A Minibinder for an SsgA Family Regulator

A tryptophan stood out on one strand of our target, with a second just two positions along. The protein was an SsgA family sporulation and cell division regulator from Glycomycetaceae.

Target sequence: MSMARSATVDIGTTMRLVAPDFATVSVRASLRYDPEDPYAVCVMFHPDGTDSDQVAWSFSRELLAKGLEEPTGIGDVRVWPWTTPRGESVALALSSPDGNALFEINRGVVQRFLRRAYSLVPRGRESGHVDLDTALTKLLAGGV

Starting binder: SLTIEELDELFEDGDISVIEYLFKKNHLGAEEGMSDEELKAVYRQYMPPDFVDIVMAMAKEARRRRAQ

In silico complex, binder last:
């Protein structure tokens, strides 16, 4: 799917979320994984399908993977499984200075996303996709 | 208007999500006099105890904004 110069995972999905007025809505979202940031996943929200309203959250790939099986997370991002009459889903709770949000995502979609992400960069191989010399050079040079 | 019995049936039939069920249950339950502890007992059926307070707070904030 990805061209030879870049391989990423980008899966569109629909999530259920609590809106500020407590109404539940379906929200379009994308789950993204980029091997150049091998420890992280990104969830991008498209509330109205317009580019001006995109909201992005990045967090640990391993946190998401563990959250499929058991409650996981500290601080701003928490993930846990739900078994429901409709099937199985995953809860994602996000916290920000502006408040909290809770999302419900289909478990199968998250599983497929993670399988693709882990096939690009297996668990334990993440450091091979990080240019440590370049990262260290930038850290040591960027004292300002 | 929707009753608690109708809400429970919608959820058992698979017609609404866990999020919709829990948040509407919080709103309707509070109107019918359910205490915070009674509502937390419902939430405990769907999440670990240490997450109940987080989700309950979200539902109460949503309810509070609605009442304004």
């Amino acid at each position: 799917m990805s061209m030879a110069r870049s391989a990423t995972v980008d899966i569109g999905t629909t999530m259920r979320l609590v809106a500020p007025d407590f109404a539940t809505v379906s929200v379009r979202a994308s789950l993204r994984y980029d091997p150049e940031d091998p420890y992280a996943v990104c969830v991008m929200f498209h509330p109205d399908g317009t580019d001006s309203d995109q909201v992005a959250w990045s967090f640990s790939r391993e946190l998401l993977a563990k959250g499929l099986e058991e409650p996981t997370g500290i601080g701003d991002v928490r993930v846990w499984p739900w078994t429901t009459p409709r099937g199985e889903s995953v809860a994602l709770a996000l916290s920000s200075p502006d408040g909290n949000a809770l999302f419900e995502i289909n478990r199968g979609v998250v599983q497929r996303f993670l399988r693709r992400a882990y096939s690009l960069v297996p668990r334990g191989r993440e450091s091979g996709h990080v240019d440590l010399d370049t990262a260290l050079t930038k850290l040591l040079a960027g004292g300002v | 208007s929707l009753t608690i019995e109708e809400l429970d049936e919608l959820f058992e039939d698979g017609d609404i999500s866990v999020i919709e069920y829990l948040f509407k249950k919080n709103h309707l339950g509070a109107e019918e006099g359910m205490s915070d502890e009674e509502l937390k007992a419902v939430y405990r059926q769907y999440m670990p105890p240490d997450f109940v307070d987080i989700v309950m707070a979200m539902a109460k904030e949503a309810r509070r904004r609605r009442a304004q």

Every structure and binding outcome here came from a prediction model, not from measurement.

Those tryptophans were the target's W80 and W82. Our helical, 68-residue binder began across them, reaching the target's F22 and forming salt bridges from its own E20 and D50 to the target's R16 and R78. Each variant was built on, and compared with, the best design so far, the current lead.

1. We began with I16R, in a binder loop where isoleucine only grazed the target's R86. Here's what it did to predicted affinity: it lowered it sharply. The model could not place the binder reliably, perhaps because the new positive charge sat near R86.

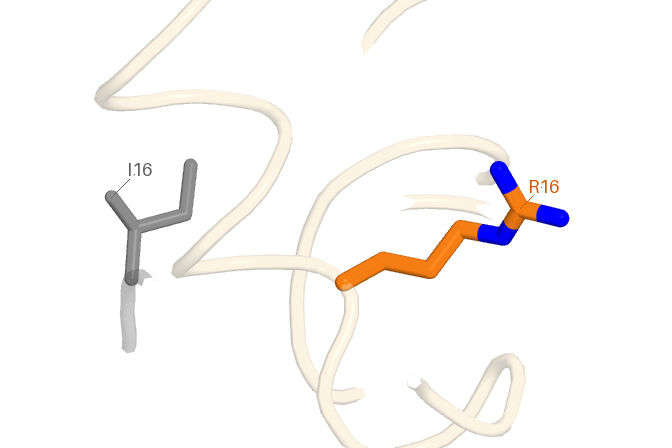
I16R is laid onto the earlier pose with no target residue near enough to draw; close-ups show old side chains gray, new ones orange and target residues blue. These views use one predicted model apiece and draw its polar contacts as dashes; the text counts only contacts that most of the models share.

2. A62W enlarged a helix 4 alanine resting on the target's F22. Its predicted effect: probably a wash. Tryptophan reached the target's V18 and P20 as well and hydrogen-bonded to the V18 backbone, while the binder's E20 lost the target's T24. There was apparently room for bulk but no reward, and alanine stayed.

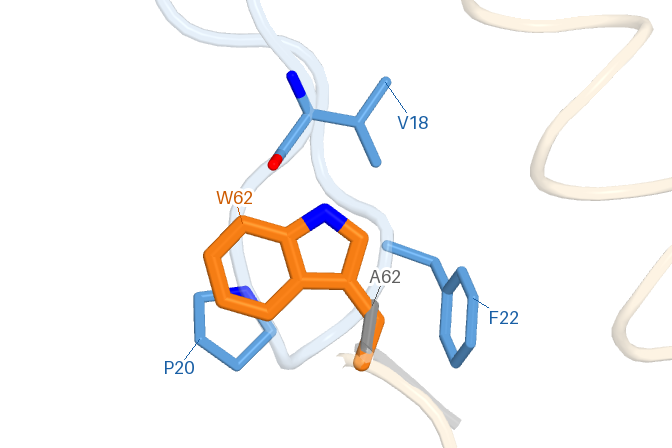
A62W is shown with the target's V18, P20 and F22.

3. F51V shrank a helix 4 side chain lying against the target's P71, R78 and W80. In this variant, the modelled interaction was strengthened. Valine kept R78 and W80, while the binder's I19 gained the target's T24 and its Y46 settled against W82. A smaller hydrophobic group may have let the binder seat better. This became the current lead.

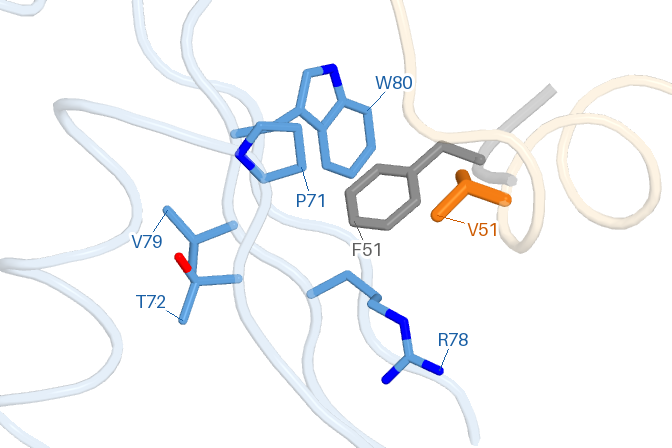
F51V is shown with the target's P71, R78 and W80.

4. Next came Y46M with P48M. The helix 3 tyrosine lay against the target's W82 and made backbone hydrogen bonds with W80 and W82; the loop proline touched P71 and W80. The pair cut predicted affinity severely, leaving no dependable placement. Losing either the aromatic ring or the proline's rigidity could have been responsible.

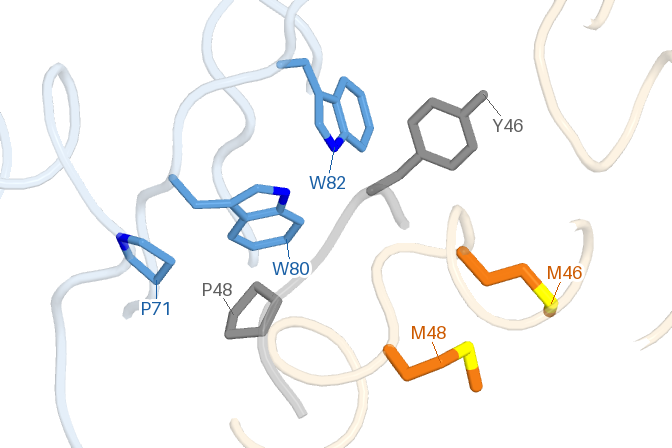
Y46M and P48M are laid onto the earlier pose by the target's P71, W80 and W82.

5. L22A trimmed a helix 2 leucine that brushed the target's W82, and V51S altered the valine against R78 and W80. The computed verdict: probable major impairment. No trustworthy complex emerged. Serine may have been too polar beside W80, or losing leucine may have loosened the binder's own core.

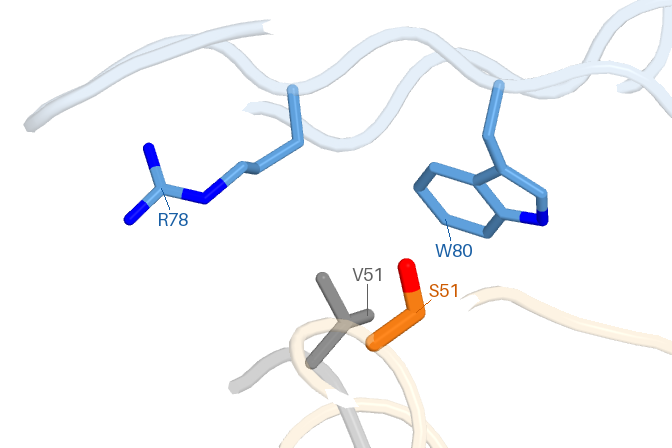
V51S is laid onto the earlier pose by the target's R78 and W80.

6. D13M changed a helix 1 residue without lasting target contact, while F23Y added a hydroxyl to a helix 2 ring touching the target's V18 and F22. In this variant, the predicted interaction was weakened. Methionine stayed off the target, and tyrosine kept V18 but lost F22. The hydroxyl may have suited that hydrophobic patch poorly, though neither replacement was tested alone.

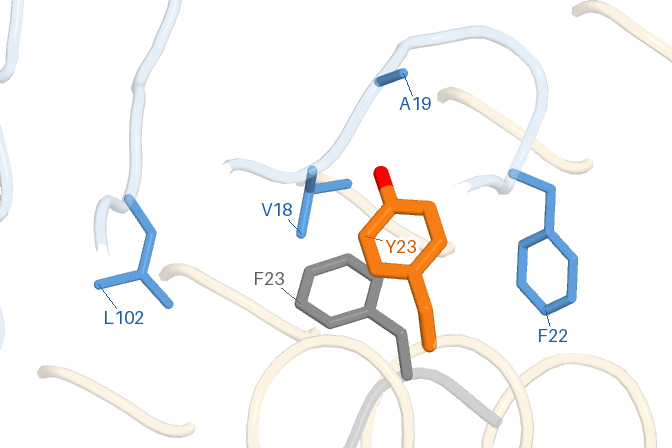
F23Y is shown with the target's V18, A19, F22 and L102.

7. Y46E put an acid in place of the binder tyrosine beside the target's W80 and W82. Here's what that did to expected affinity: it lowered it drastically. The binder found no convincing position. A charged group was presumably a poor substitute for a ring against tryptophan.

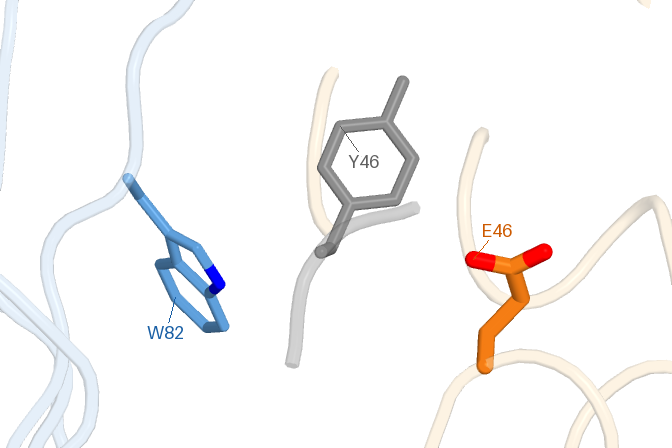
Y46E is laid onto the earlier pose by the target's W82.

8. F11Y added a hydroxyl to the helix 1 ring resting on the target's P85. The forecast for binding: probable improvement. Tyrosine reached T84 too, and the binder's R66 gained a hydrogen bond to the target's D21 backbone, although the binder's V18 lost E104. A ring with a polar tip plausibly suited this proline and threonine pair. The variant became the current lead.

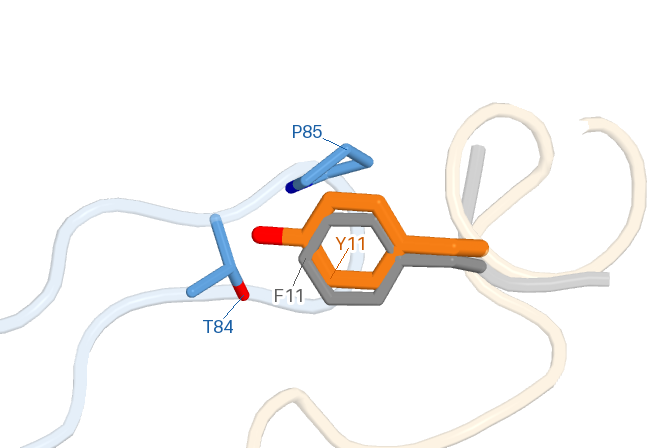
F11Y is shown with the target's T84 and P85.

9. Y11W came with I19L. The tyrosine touched the target's T84 and P85; the helix 2 isoleucine sat among the target's V18, T24, W82, L102, F103 and E104, with a backbone hydrogen bond to E104. Together they weakened the modelled interaction. Tryptophan kept the same partners, leucine traded T24 for R16 and L17, and the binder's R66 lost its hydrogen bond. Leucine's different branching may have fitted less well, but tryptophan could also have been responsible.

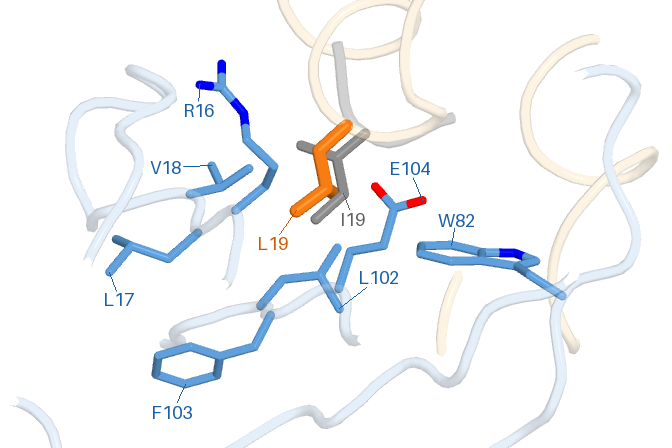
I19L is shown with the target's R16, V18, W82, L102 and E104.

10. D15E lengthened a binder loop acid at the fringe of the target's R86. It left predicted affinity essentially unchanged. Glutamate also only skimmed R86, and contacts elsewhere came and went. The extra reach apparently bought nothing, so aspartate stayed.

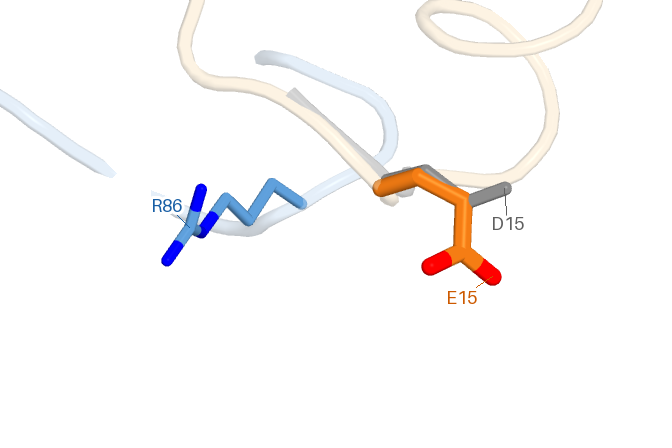
D15E is shown with the target's R86.

11. E12F replaced a helix 1 glutamate that just reached the target's P85. The modelled result: a probable wash. Phenylalanine made equally faint contact, suggesting a position too peripheral to matter much. The replacement was dropped.

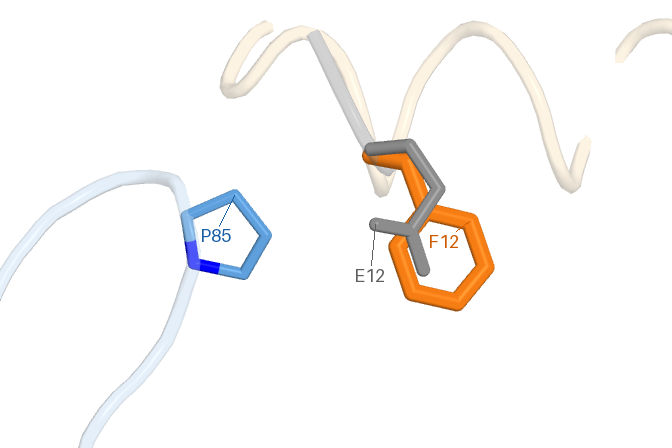
E12F is shown with the target's P85.

12. I19F put a ring where the binder's isoleucine nestled among the target's V18, T24, W82 and L102. In this variant, the computed interaction was greatly weakened. Position 19 lost T24 and its hydrogen bond with E104, and the binder's Y46 lost its bond with W82. The ring was probably too bulky, disturbing the fit well beyond its own position.

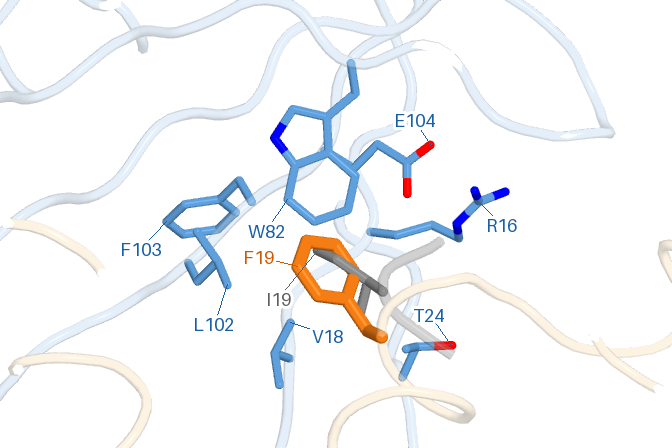
I19F is shown with the target's V18, T24, W82, L102 and E104.

13. I19V shortened that same isoleucine by one carbon. Here's what it did to predicted affinity: it kept it about level. Valine held the target's V18, T24, W82 and L102 but gave up F103 and E104, while the binder's V55 and M58 gained L102. A compact, beta-branched side chain seemed sufficient, but the current lead kept isoleucine.

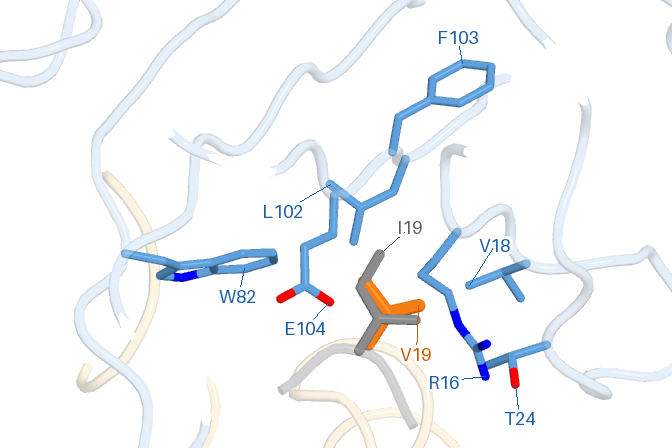
I19V is shown with the target's V18, T24, W82, L102 and E104.

14. M34E charged a binder loop position that had no consistent contact with the target. Its expected effect on binding: probable large improvement. Glutamate stayed clear of the target too, and the scattered contact changes elsewhere did not explain the gain. It may have favored the binder's own fold. This became the current lead.

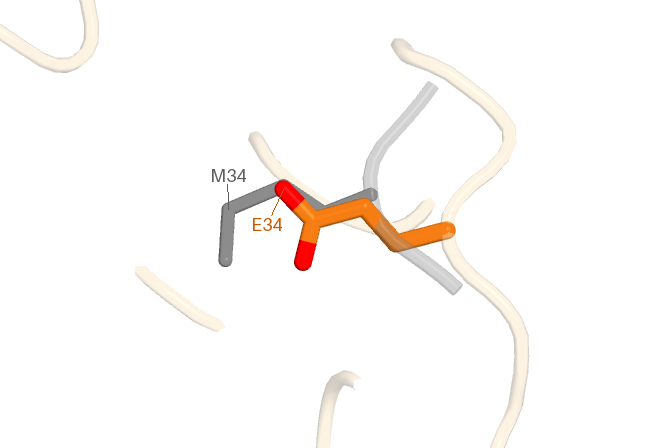
M34E is shown with no target residue near enough to draw.

15. Y46M now came alone, replacing the binder residue that made backbone hydrogen bonds with the target's W80 and W82. In this variant, the predicted interaction was much weakened. Both bonds survived, so they were evidently not enough. Given the glutamate result too, the tyrosine side chain probably mattered, whether by covering W82 or by bracing the binder.

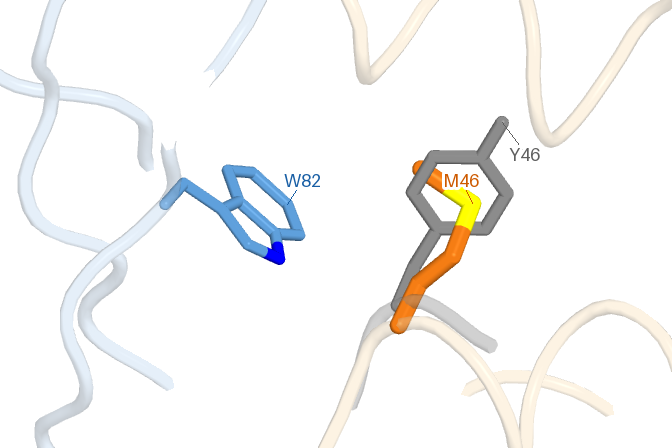
Y46M is shown with the target's W82.

16. I19V returned with F23V, both in helix 2. The isoleucine touched the target's T24, W82 and L102 through E104; the phenylalanine touched its V18. The pair raised predicted affinity. The binder's V19 met the target's R16, V18, T24, W82 and E104, and its V23 met V18, F22 and T24. Smaller side chains may have let the helix settle closer. I19V alone had been neutral in an earlier lead, which pointed to F23V or the combination. Both entered the current lead.

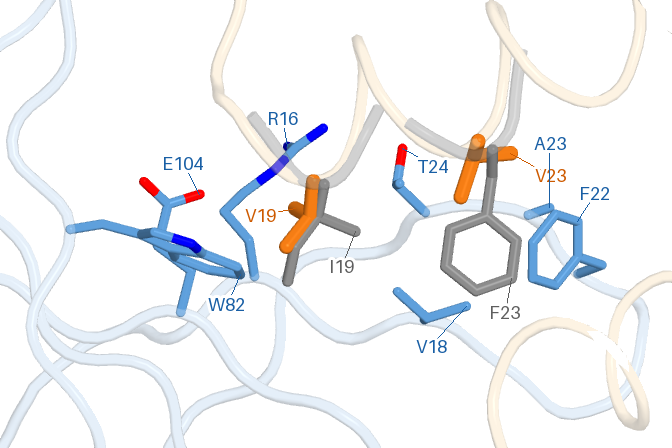
I19V and F23V are shown with the target's V18, F22, T24, W82 and E104.

17. M47R changed a binder loop methionine against the target's W80, and V55K a helix 4 valine against its F22. The predicted consequence: probable severe impairment. The model settled on no reliable arrangement. Either charge could have spoiled a hydrophobic contact, and both replacements were discarded.

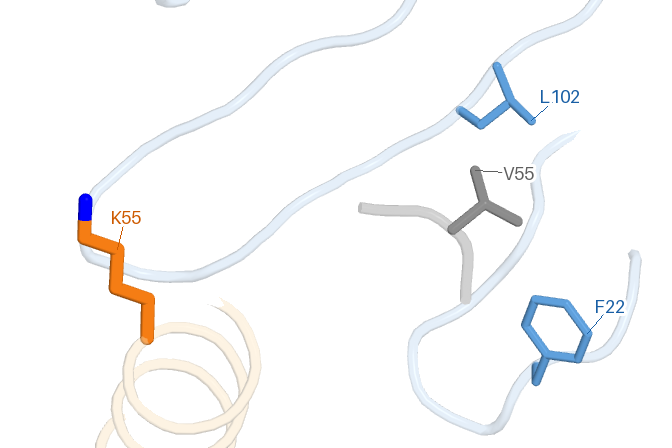
V55K is laid onto the earlier pose by the target's F22 and L102.

The best design overall was variant 16, carrying F11Y, I19V, F23V, M34E and F51V. Its interface was modelled with confidence, and it was predicted to bind far better than the start.

Final binder: SLTIEELDELYEDGDISVVEYLVKKNHLGAEEGESDEELKAVYRQYMPPDVVDIVMAMAKEARRRRAQ

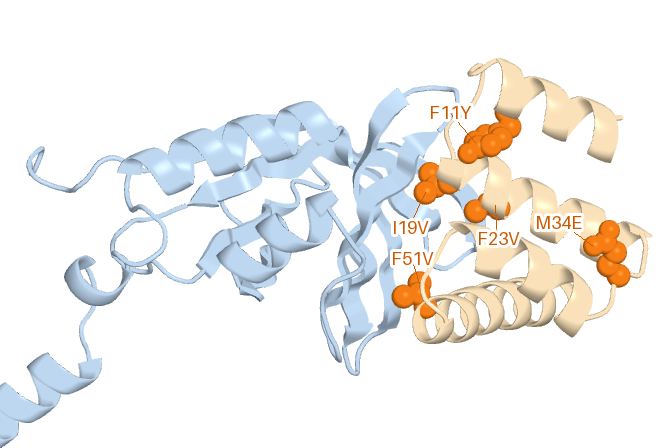
The final complex shows the target in pale blue, the binder in pale orange and the changed side chains as orange spheres.

So what did this target want? The predictions favored hydrophobic cover for its W80, W82 and F22, often from modest side chains. On the binder, that meant valine at 51 against W80, valine or isoleucine at 19 against W82, and valine at 23, tested alongside V19, near F22. Tyrosine was preferred at 46, beside the tryptophans, and at 11, over the target's T84 and P85. Glutamate was favored at 34, away from the interface. The binder's E20 and D50 kept their salt bridges to the target's R16 and R78, though their value went untested.

The predictions argued against arginine at binder position 16, phenylalanine at 19, and methionine or glutamate at 46. Paired replacements also cautioned, less conclusively, against polar or charged groups at 47, 51 and 55, where the binder covered the target's aromatic rings.